# Tuning a minibinder against a Myb/SANT-like domain

The starting design is a 63-residue helical minibinder that lays its first helix across a Myb/SANT-like domain-containing protein from Heracleum sosnowskyi. All structures and binding changes here are computed, and none is confirmed by measurement.

Target sequence: MDPSNTTQNQSNETQKKGKVYWRGELITKTFLETCIEEVTANGRLGSSLKPHSWVKVGDILKKTHGFEVDARQMRNRYDYLRNRYVAWCQLKSKTGNHYNPVTNSFNFTEEEWDQLCKRNKYVETLKSTPLCYPELCTHLYDGIAATGVSGWGPSSKGAG

Starting design: MKIFDYRLAQYADDANFTFFYGEDYFENAKDYKKAIEYFEAYLELEGEDEEVLFLIEEARSKL

The binder's Asp13, Asp14 and Phe17 meet the target's helix around Lys121, while the binder's Phe20 lies against the target's Trp22, Asn76, Arg77 and Tyr80. A target loop running from Lys19 to Trp22 touches all three binder helices.

Each mutant is made from the working design, the best so far, and compared with it. All substitutions are in the binder.

## 1. Position 27

Q: Does changing glutamate 27 to glutamine make this a weaker binder?

A: No, it is predicted to be much stronger, and the mutant becomes the working design. Gln27, in the first helix, keeps glutamate's hydrogen bond and packing with the target's Tyr21 and adds hydrogen bonds to the backbone of the target's Trp22 and Gly24. An amide can both donate and accept hydrogen bonds, whereas a carboxylate only accepts, which probably makes glutamine the better match for exposed loop backbone.

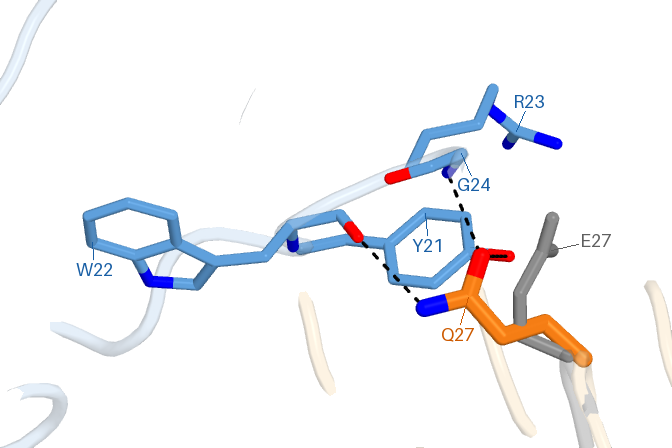
Glutamate 27 to glutamine beside target residues Tyr21, Trp22, Arg23 and Gly24, with the old side chain gray, the new one orange and the target blue. Only one of the repeated predictions is pictured each time, with dashes for its possible hydrogen bonds; a bond that most other predictions lack is treated as absent in the text.

## 2. Position 23

Q: Does glutamate 23 to lysine give the target a stronger partner?

A: No, a much weaker one is predicted, so Glu23 stays. In the first helix, it packs against the target's Tyr21 and Trp22, hydrogen-bonds to that tryptophan's backbone and forms a salt bridge with the target's Arg77. The mutant has no reliable bound structure, but a positive charge near Arg77 is a plausible cause.

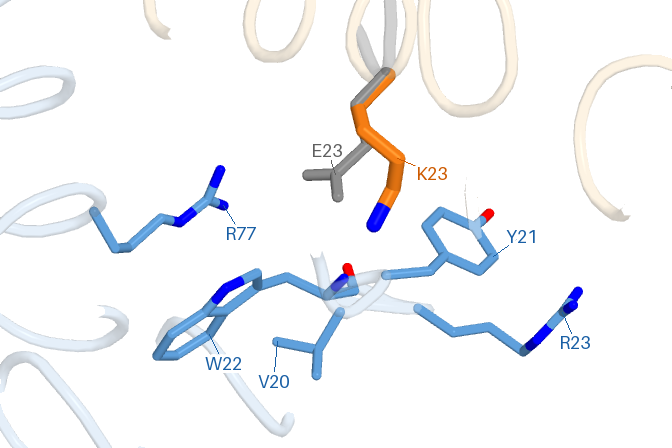
Glutamate 23 to lysine, overlaid on the earlier pose, with the target's Tyr21, Trp22 and Arg77.

## 3. Positions 27 and 51

Q: Judge glutamine 27 to leucine with glutamate 51 to isoleucine: does binding drop?

A: Yes, predicted binding drops sharply, and neither is kept. Leucine cannot make Gln27's side-chain hydrogen bonds, and isoleucine removes a third-helix acid that rests on the target's Lys19, Val20 and Tyr21. The new contacts are uncertain, and either substitution could be responsible.

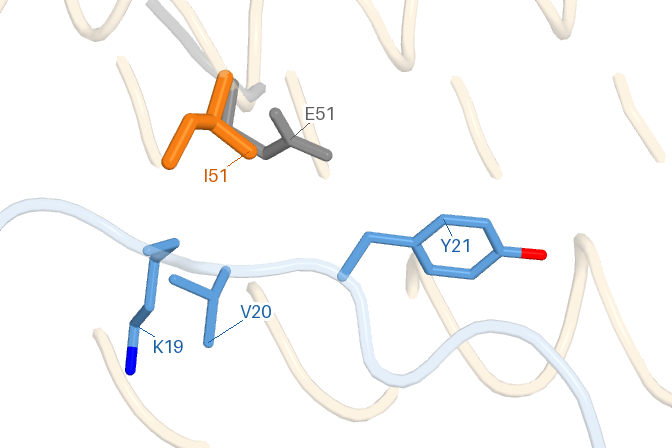
Glutamate 51 to isoleucine, overlaid on the earlier pose, with the target's Lys19, Val20 and Tyr21.

## 4. Positions 19 and 20

Q: Imagine phenylalanine 19 to glutamine together with phenylalanine 20 to tyrosine. How does affinity compare?

A: Predicted affinity is far lower, and both are discarded. In the first helix, Phe19 covers the target's Lys19, and Phe20 sits among its Trp22, Asn76, Arg77 and Tyr80. Losing a ring or burying a hydroxyl could each be costly, but the effects cannot be separated and the mutant's placement is unclear.

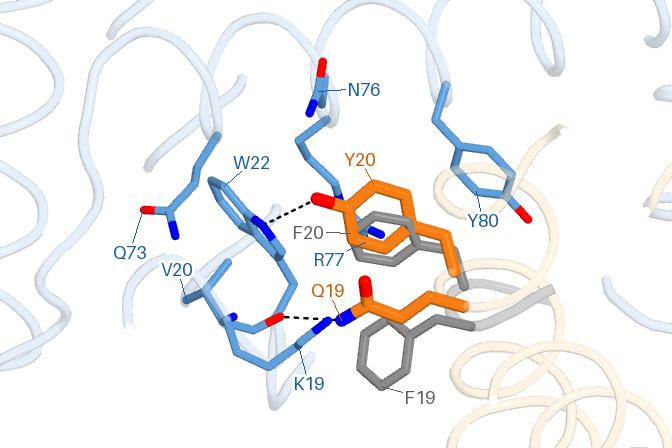
Phenylalanine 19 to glutamine and phenylalanine 20 to tyrosine, with the target's Lys19, Trp22, Asn76, Arg77 and Tyr80.

## 5. Position 23

Q: How would you describe the impact of glutamate 23 to arginine on binding?

A: Strongly negative, by prediction, so Glu23 remains. No dependable pose emerges. Like lysine, arginine replaces the acid facing the target's Arg77 with a long cation, again suggesting repulsion or crowding.

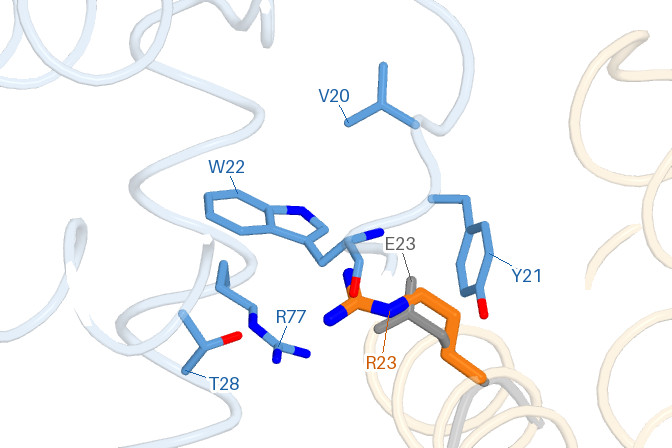
Glutamate 23 to arginine, overlaid on the earlier pose, with the target's Tyr21, Trp22 and Arg77.

## 6. Positions 7 and 17

Q: Does arginine 7 to alanine with phenylalanine 17 to tyrosine weaken binding?

A: No, predicted binding is about equivalent, and the working design stands. Both sit in the first helix, where neither residue at position 7 touches the target steadily. Tyr17 keeps the phenylalanine's packing on the target's Lys121 and Tyr122 but trades Thr125 for Tyr80. The site seems to accept either ring, although tyrosine is not tested alone.

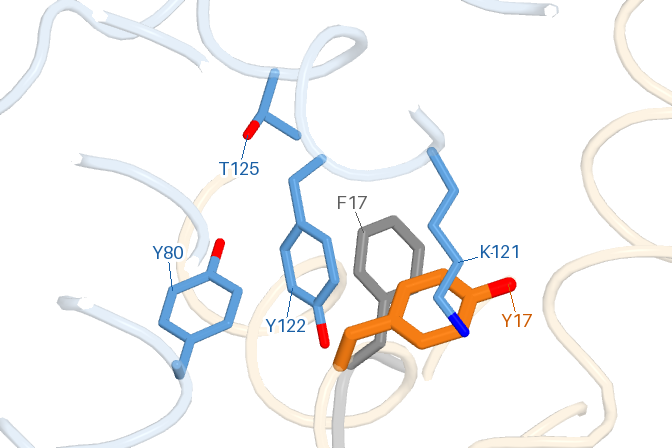
Phenylalanine 17 to tyrosine with the target's Tyr80, Lys121, Tyr122 and Thr125.

## 7. Position 20

Q: Does phenylalanine 20 to tryptophan give the target a stronger partner?

A: No, the predicted partner is far weaker, and Phe20 stays. The mutant cannot be placed with confidence. Its double ring may be too bulky for the space between the target's Trp22, Asn76, Arg77 and Tyr80.

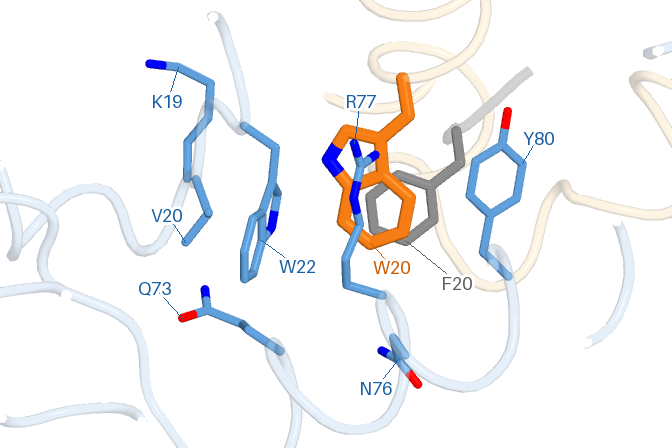
Phenylalanine 20 to tryptophan with the target's Trp22, Asn76, Arg77 and Tyr80.

## 8. Position 20

Q: Judge phenylalanine 20 to proline: does binding drop?

A: Yes, it falls steeply in the prediction, and the mutant is set aside. Its binding mode is unresolved. Proline removes the aromatic packing and lacks the backbone NH that a helix uses, so it probably harms both fit and fold.

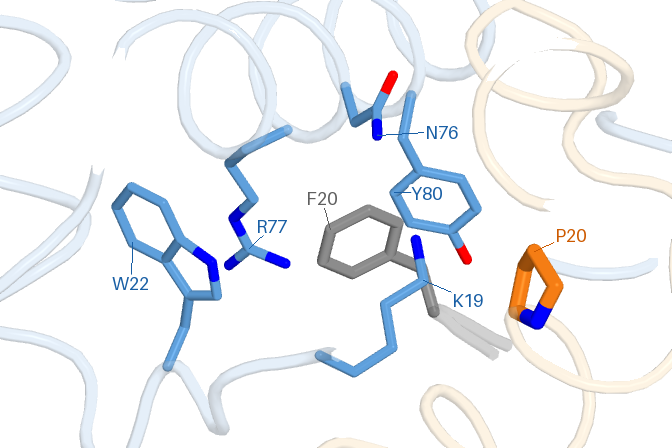
Phenylalanine 20 to proline, overlaid on the earlier pose, with the target's Trp22, Asn76, Arg77 and Tyr80.

## 9. Positions 17 and 55

Q: Imagine phenylalanine 17 to lysine plus leucine 55 to methionine. How does affinity compare?

A: Expected affinity is much lower, and neither carries forward. Lysine puts a positive charge where a ring packed on the target's Lys121, Tyr122 and Thr125. Methionine makes the third helix's contact with the target's Tyr21 more flexible. With two substitutions and no trustworthy pose, the cause remains open.

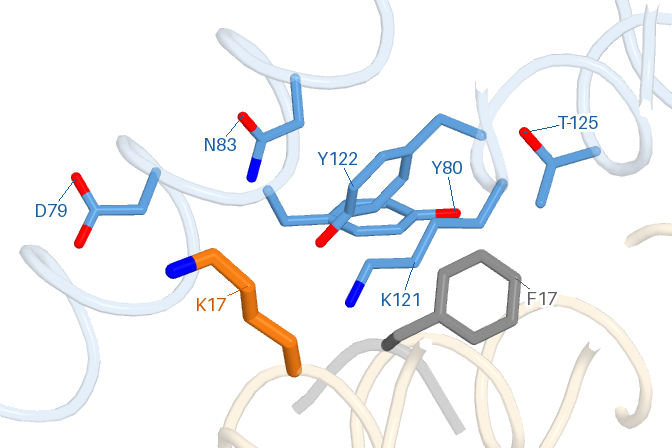
Phenylalanine 17 to lysine with the target's Tyr80, Lys121, Tyr122 and Thr125.

## 10. Position 55

Q: What is the impact of leucine 55 to valine?

A: Strongly negative for predicted binding, so Leu55 stays. Valine still touches the target's Tyr21, but the binder's Gln27 loses its hold on that ring and its hydrogen bond to the target's Trp22 backbone, gaining packing on Arg23 instead. The longer leucine may position the target's tyrosine for Gln27.

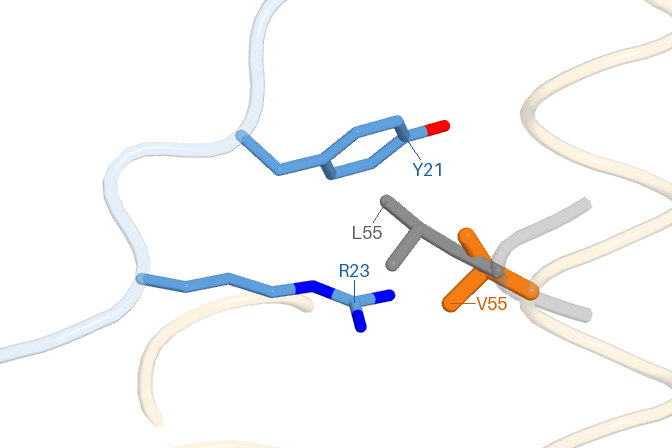
Leucine 55 to valine with the target's Tyr21 and Arg23.

## 11. Position 42

Q: Does tyrosine 42 to arginine make this a weaker binder?

A: Yes, much weaker in the computation, and Tyr42 is retained. This second-helix ring packs on the target's Lys19, whereas arginine ends up near the like-charged target Arg72. The binder shifts, and its Phe19 and Phe26 lose their packing on the target loop while its Glu23 loses the salt bridge. Repulsion and the missing ring probably both contribute.

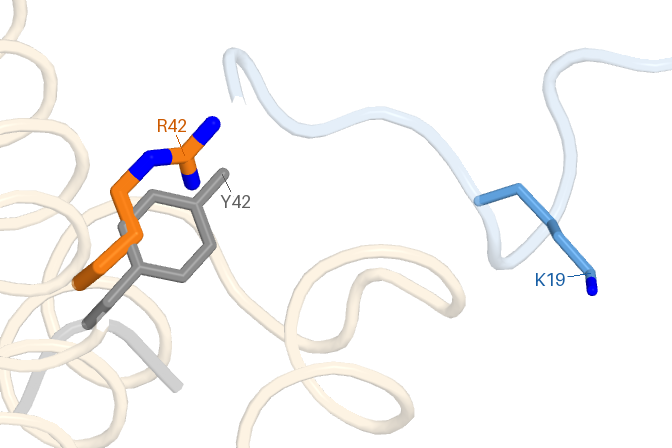
Tyrosine 42 to arginine with the target's Lys19.

## 12. Position 23

Q: Does glutamate 23 to proline give the target a stronger partner?

A: No, a far weaker one is expected, and Glu23 stays. No convincing complex is modelled. Proline is neutral, so repulsion cannot explain every loss at this position. It likely distorts the helix and gives up glutamate's contacts with the target's Tyr21, Trp22 and Arg77.

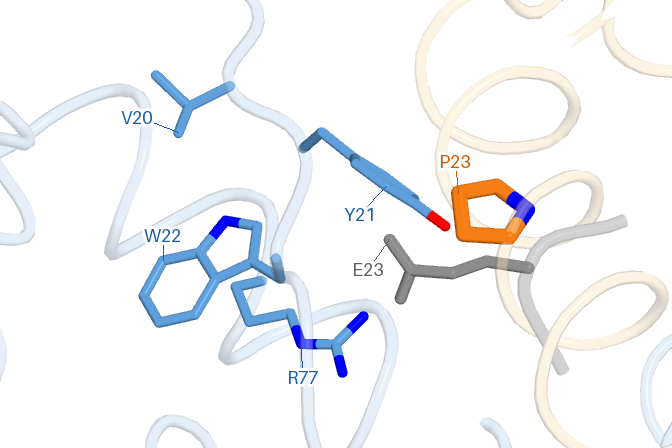
Glutamate 23 to proline with the target's Val20, Tyr21, Trp22 and Arg77.

## 13. Position 25

Q: Judge tyrosine 25 to phenylalanine: does binding drop?

A: No, predicted binding climbs, and this becomes the working design. Either ring packs from the first helix onto the target's Ser128, and elsewhere the binder's Asp13 picks up a hydrogen bond to the target's Tyr122. The hydroxyl has no target partner to lose, but the local contacts do not explain the gain.

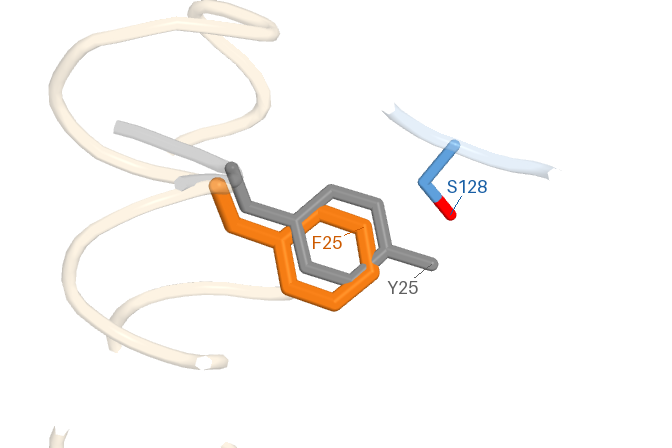
Tyrosine 25 to phenylalanine with the target's Ser128.

## 14. Positions 16 and 25

Q: Imagine asparagine 16 to methionine with phenylalanine 25 to tyrosine. How does affinity compare?

A: Predicted affinity is lower, and neither is kept. Met16, in the first helix, packs on the target's Gly18, Lys19 and Asn76 but lacks asparagine's hydrogen bond to the Asn76 backbone. Tyr25 now meets the target's Glu124 and Thr125, while the binder's Asp13 lets go of the target's Lys121 and Tyr122. Restoring tyrosine undoes the previous gain, so methionine's own effect is unclear.

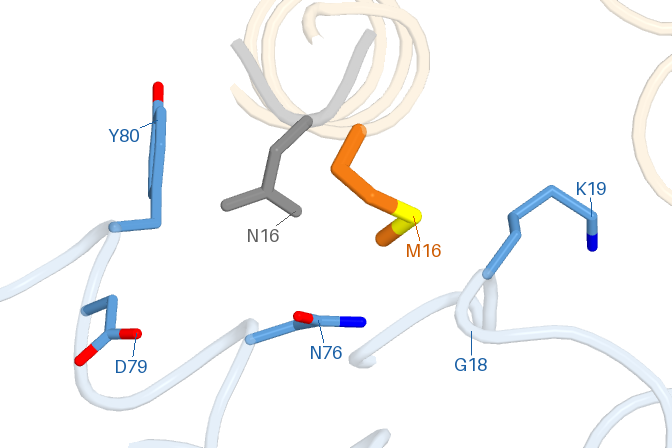
Asparagine 16 to methionine with the target's Gly18, Lys19 and Asn76.

## 15. Positions 19 and 21

Q: How would you describe the impact of phenylalanine 19 to tyrosine with tyrosine 21 to serine?

A: Positive for predicted binding, and both enter the working design. Tyr19 keeps the packing on the target's Lys19 and adds a hydrogen bond to its Val20 backbone. Ser21, also in the first helix, only grazes the target's Tyr80 and Thr125, giving up the tyrosine's hydrogen bonds to Glu124 and Ser128.

Elsewhere, the binder's Asp13 reaches the target's Asn83, Asp24 reaches Thr129, and Phe25 reaches Thr125. The smaller serine may let the helix settle differently, though neither substitution can be credited alone. The binder's Glu23 loses its salt bridge, so that pairing appears dispensable here.

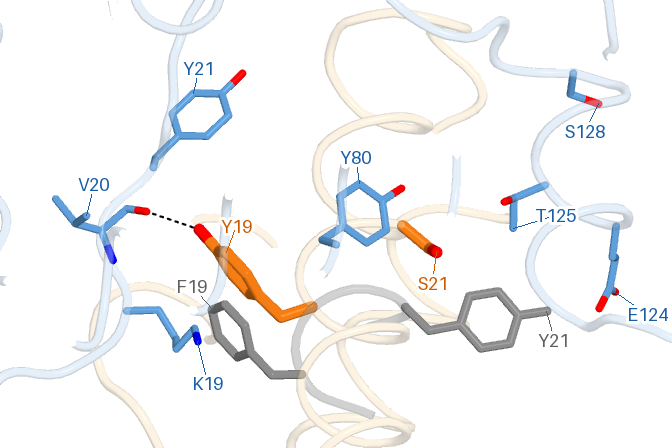
Phenylalanine 19 to tyrosine and tyrosine 21 to serine, with the target's Lys19, Val20, Tyr80, Glu124, Thr125 and Ser128.

## 16. Position 25

Q: Does phenylalanine 25 to tyrosine now weaken binding?

A: No, it is predicted to be about equivalent, and Phe25 stays. Phenylalanine packs on the target's Thr125, Ser128 and Thr129, and tyrosine only on Thr125. A new salt bridge from the binder's Lys34 to the target's Glu124 may compensate. Phenylalanine's earlier advantage seems to depend on its neighbours.

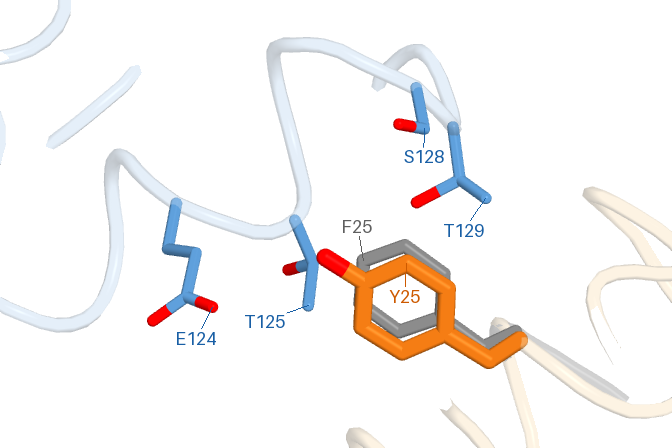
Phenylalanine 25 to tyrosine with the target's Glu124, Thr125, Ser128 and Thr129.

## 17. Position 26

Q: Does phenylalanine 26 to tyrosine give the target a stronger partner?

A: No, an equivalent one is predicted, so Phe26 remains. Both rings pack from the first helix onto the target's Tyr21, and the hydroxyl adds no contact.

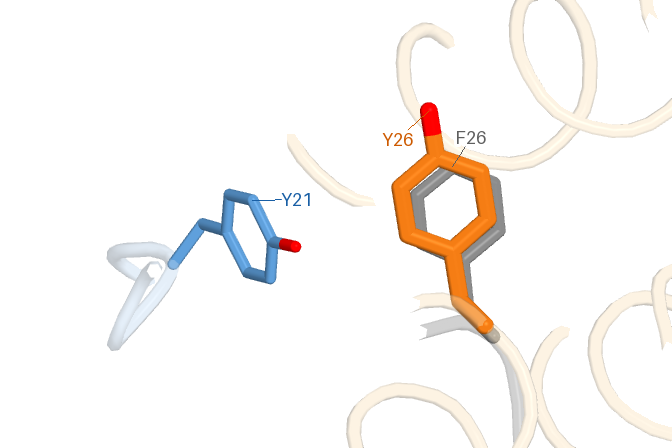
Phenylalanine 26 to tyrosine with the target's Tyr21.

## What this target wants

The best design is mutant 15, which carries Tyr19, Ser21, Phe25 and Gln27. It has a confidently modelled interface and is predicted to bind far better than the start.

Final design: MKIFDYRLAQYADDANFTYFSGEDFFQNAKDYKKAIEYFEAYLELEGEDEEVLFLIEEARSKL

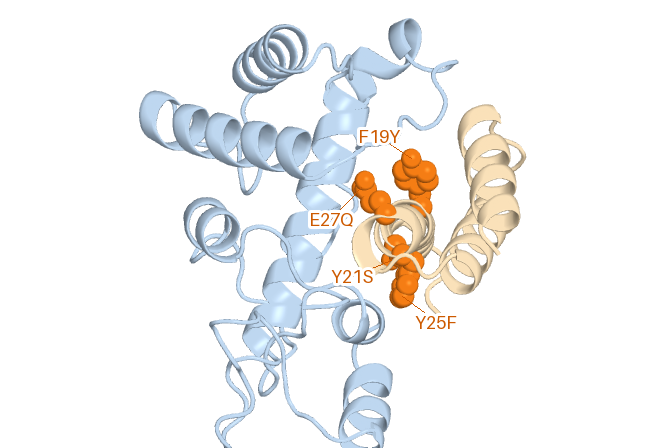
The whole final complex, with the target pale blue, the binder pale orange and the side chains that differ from the start as orange spheres.

Along the target's loop, the predictions favor an amide at binder position 27 to bond with backbone, glutamate at 23, and a full-length leucine at 55 against the target's Tyr21. Either phenylalanine or tyrosine serves at 26. The binder's Tyr19 and Tyr42 cover the target's Lys19, with Tyr19 favored in combination with a small Ser21.

Against the target's helices, the predictions favor phenylalanine at binder position 20 and aromatic rings at 17 and 25, with phenylalanine the safer choice at 25. The binder's Asp13, Asp14 and Asp24 pair with the target's Lys121 and Arg84, although no mutant tests them.

The predictions argue against positive charge at binder positions 23 and 42, proline at 20 or 23, tryptophan at 20, and shortening Leu55 to valine.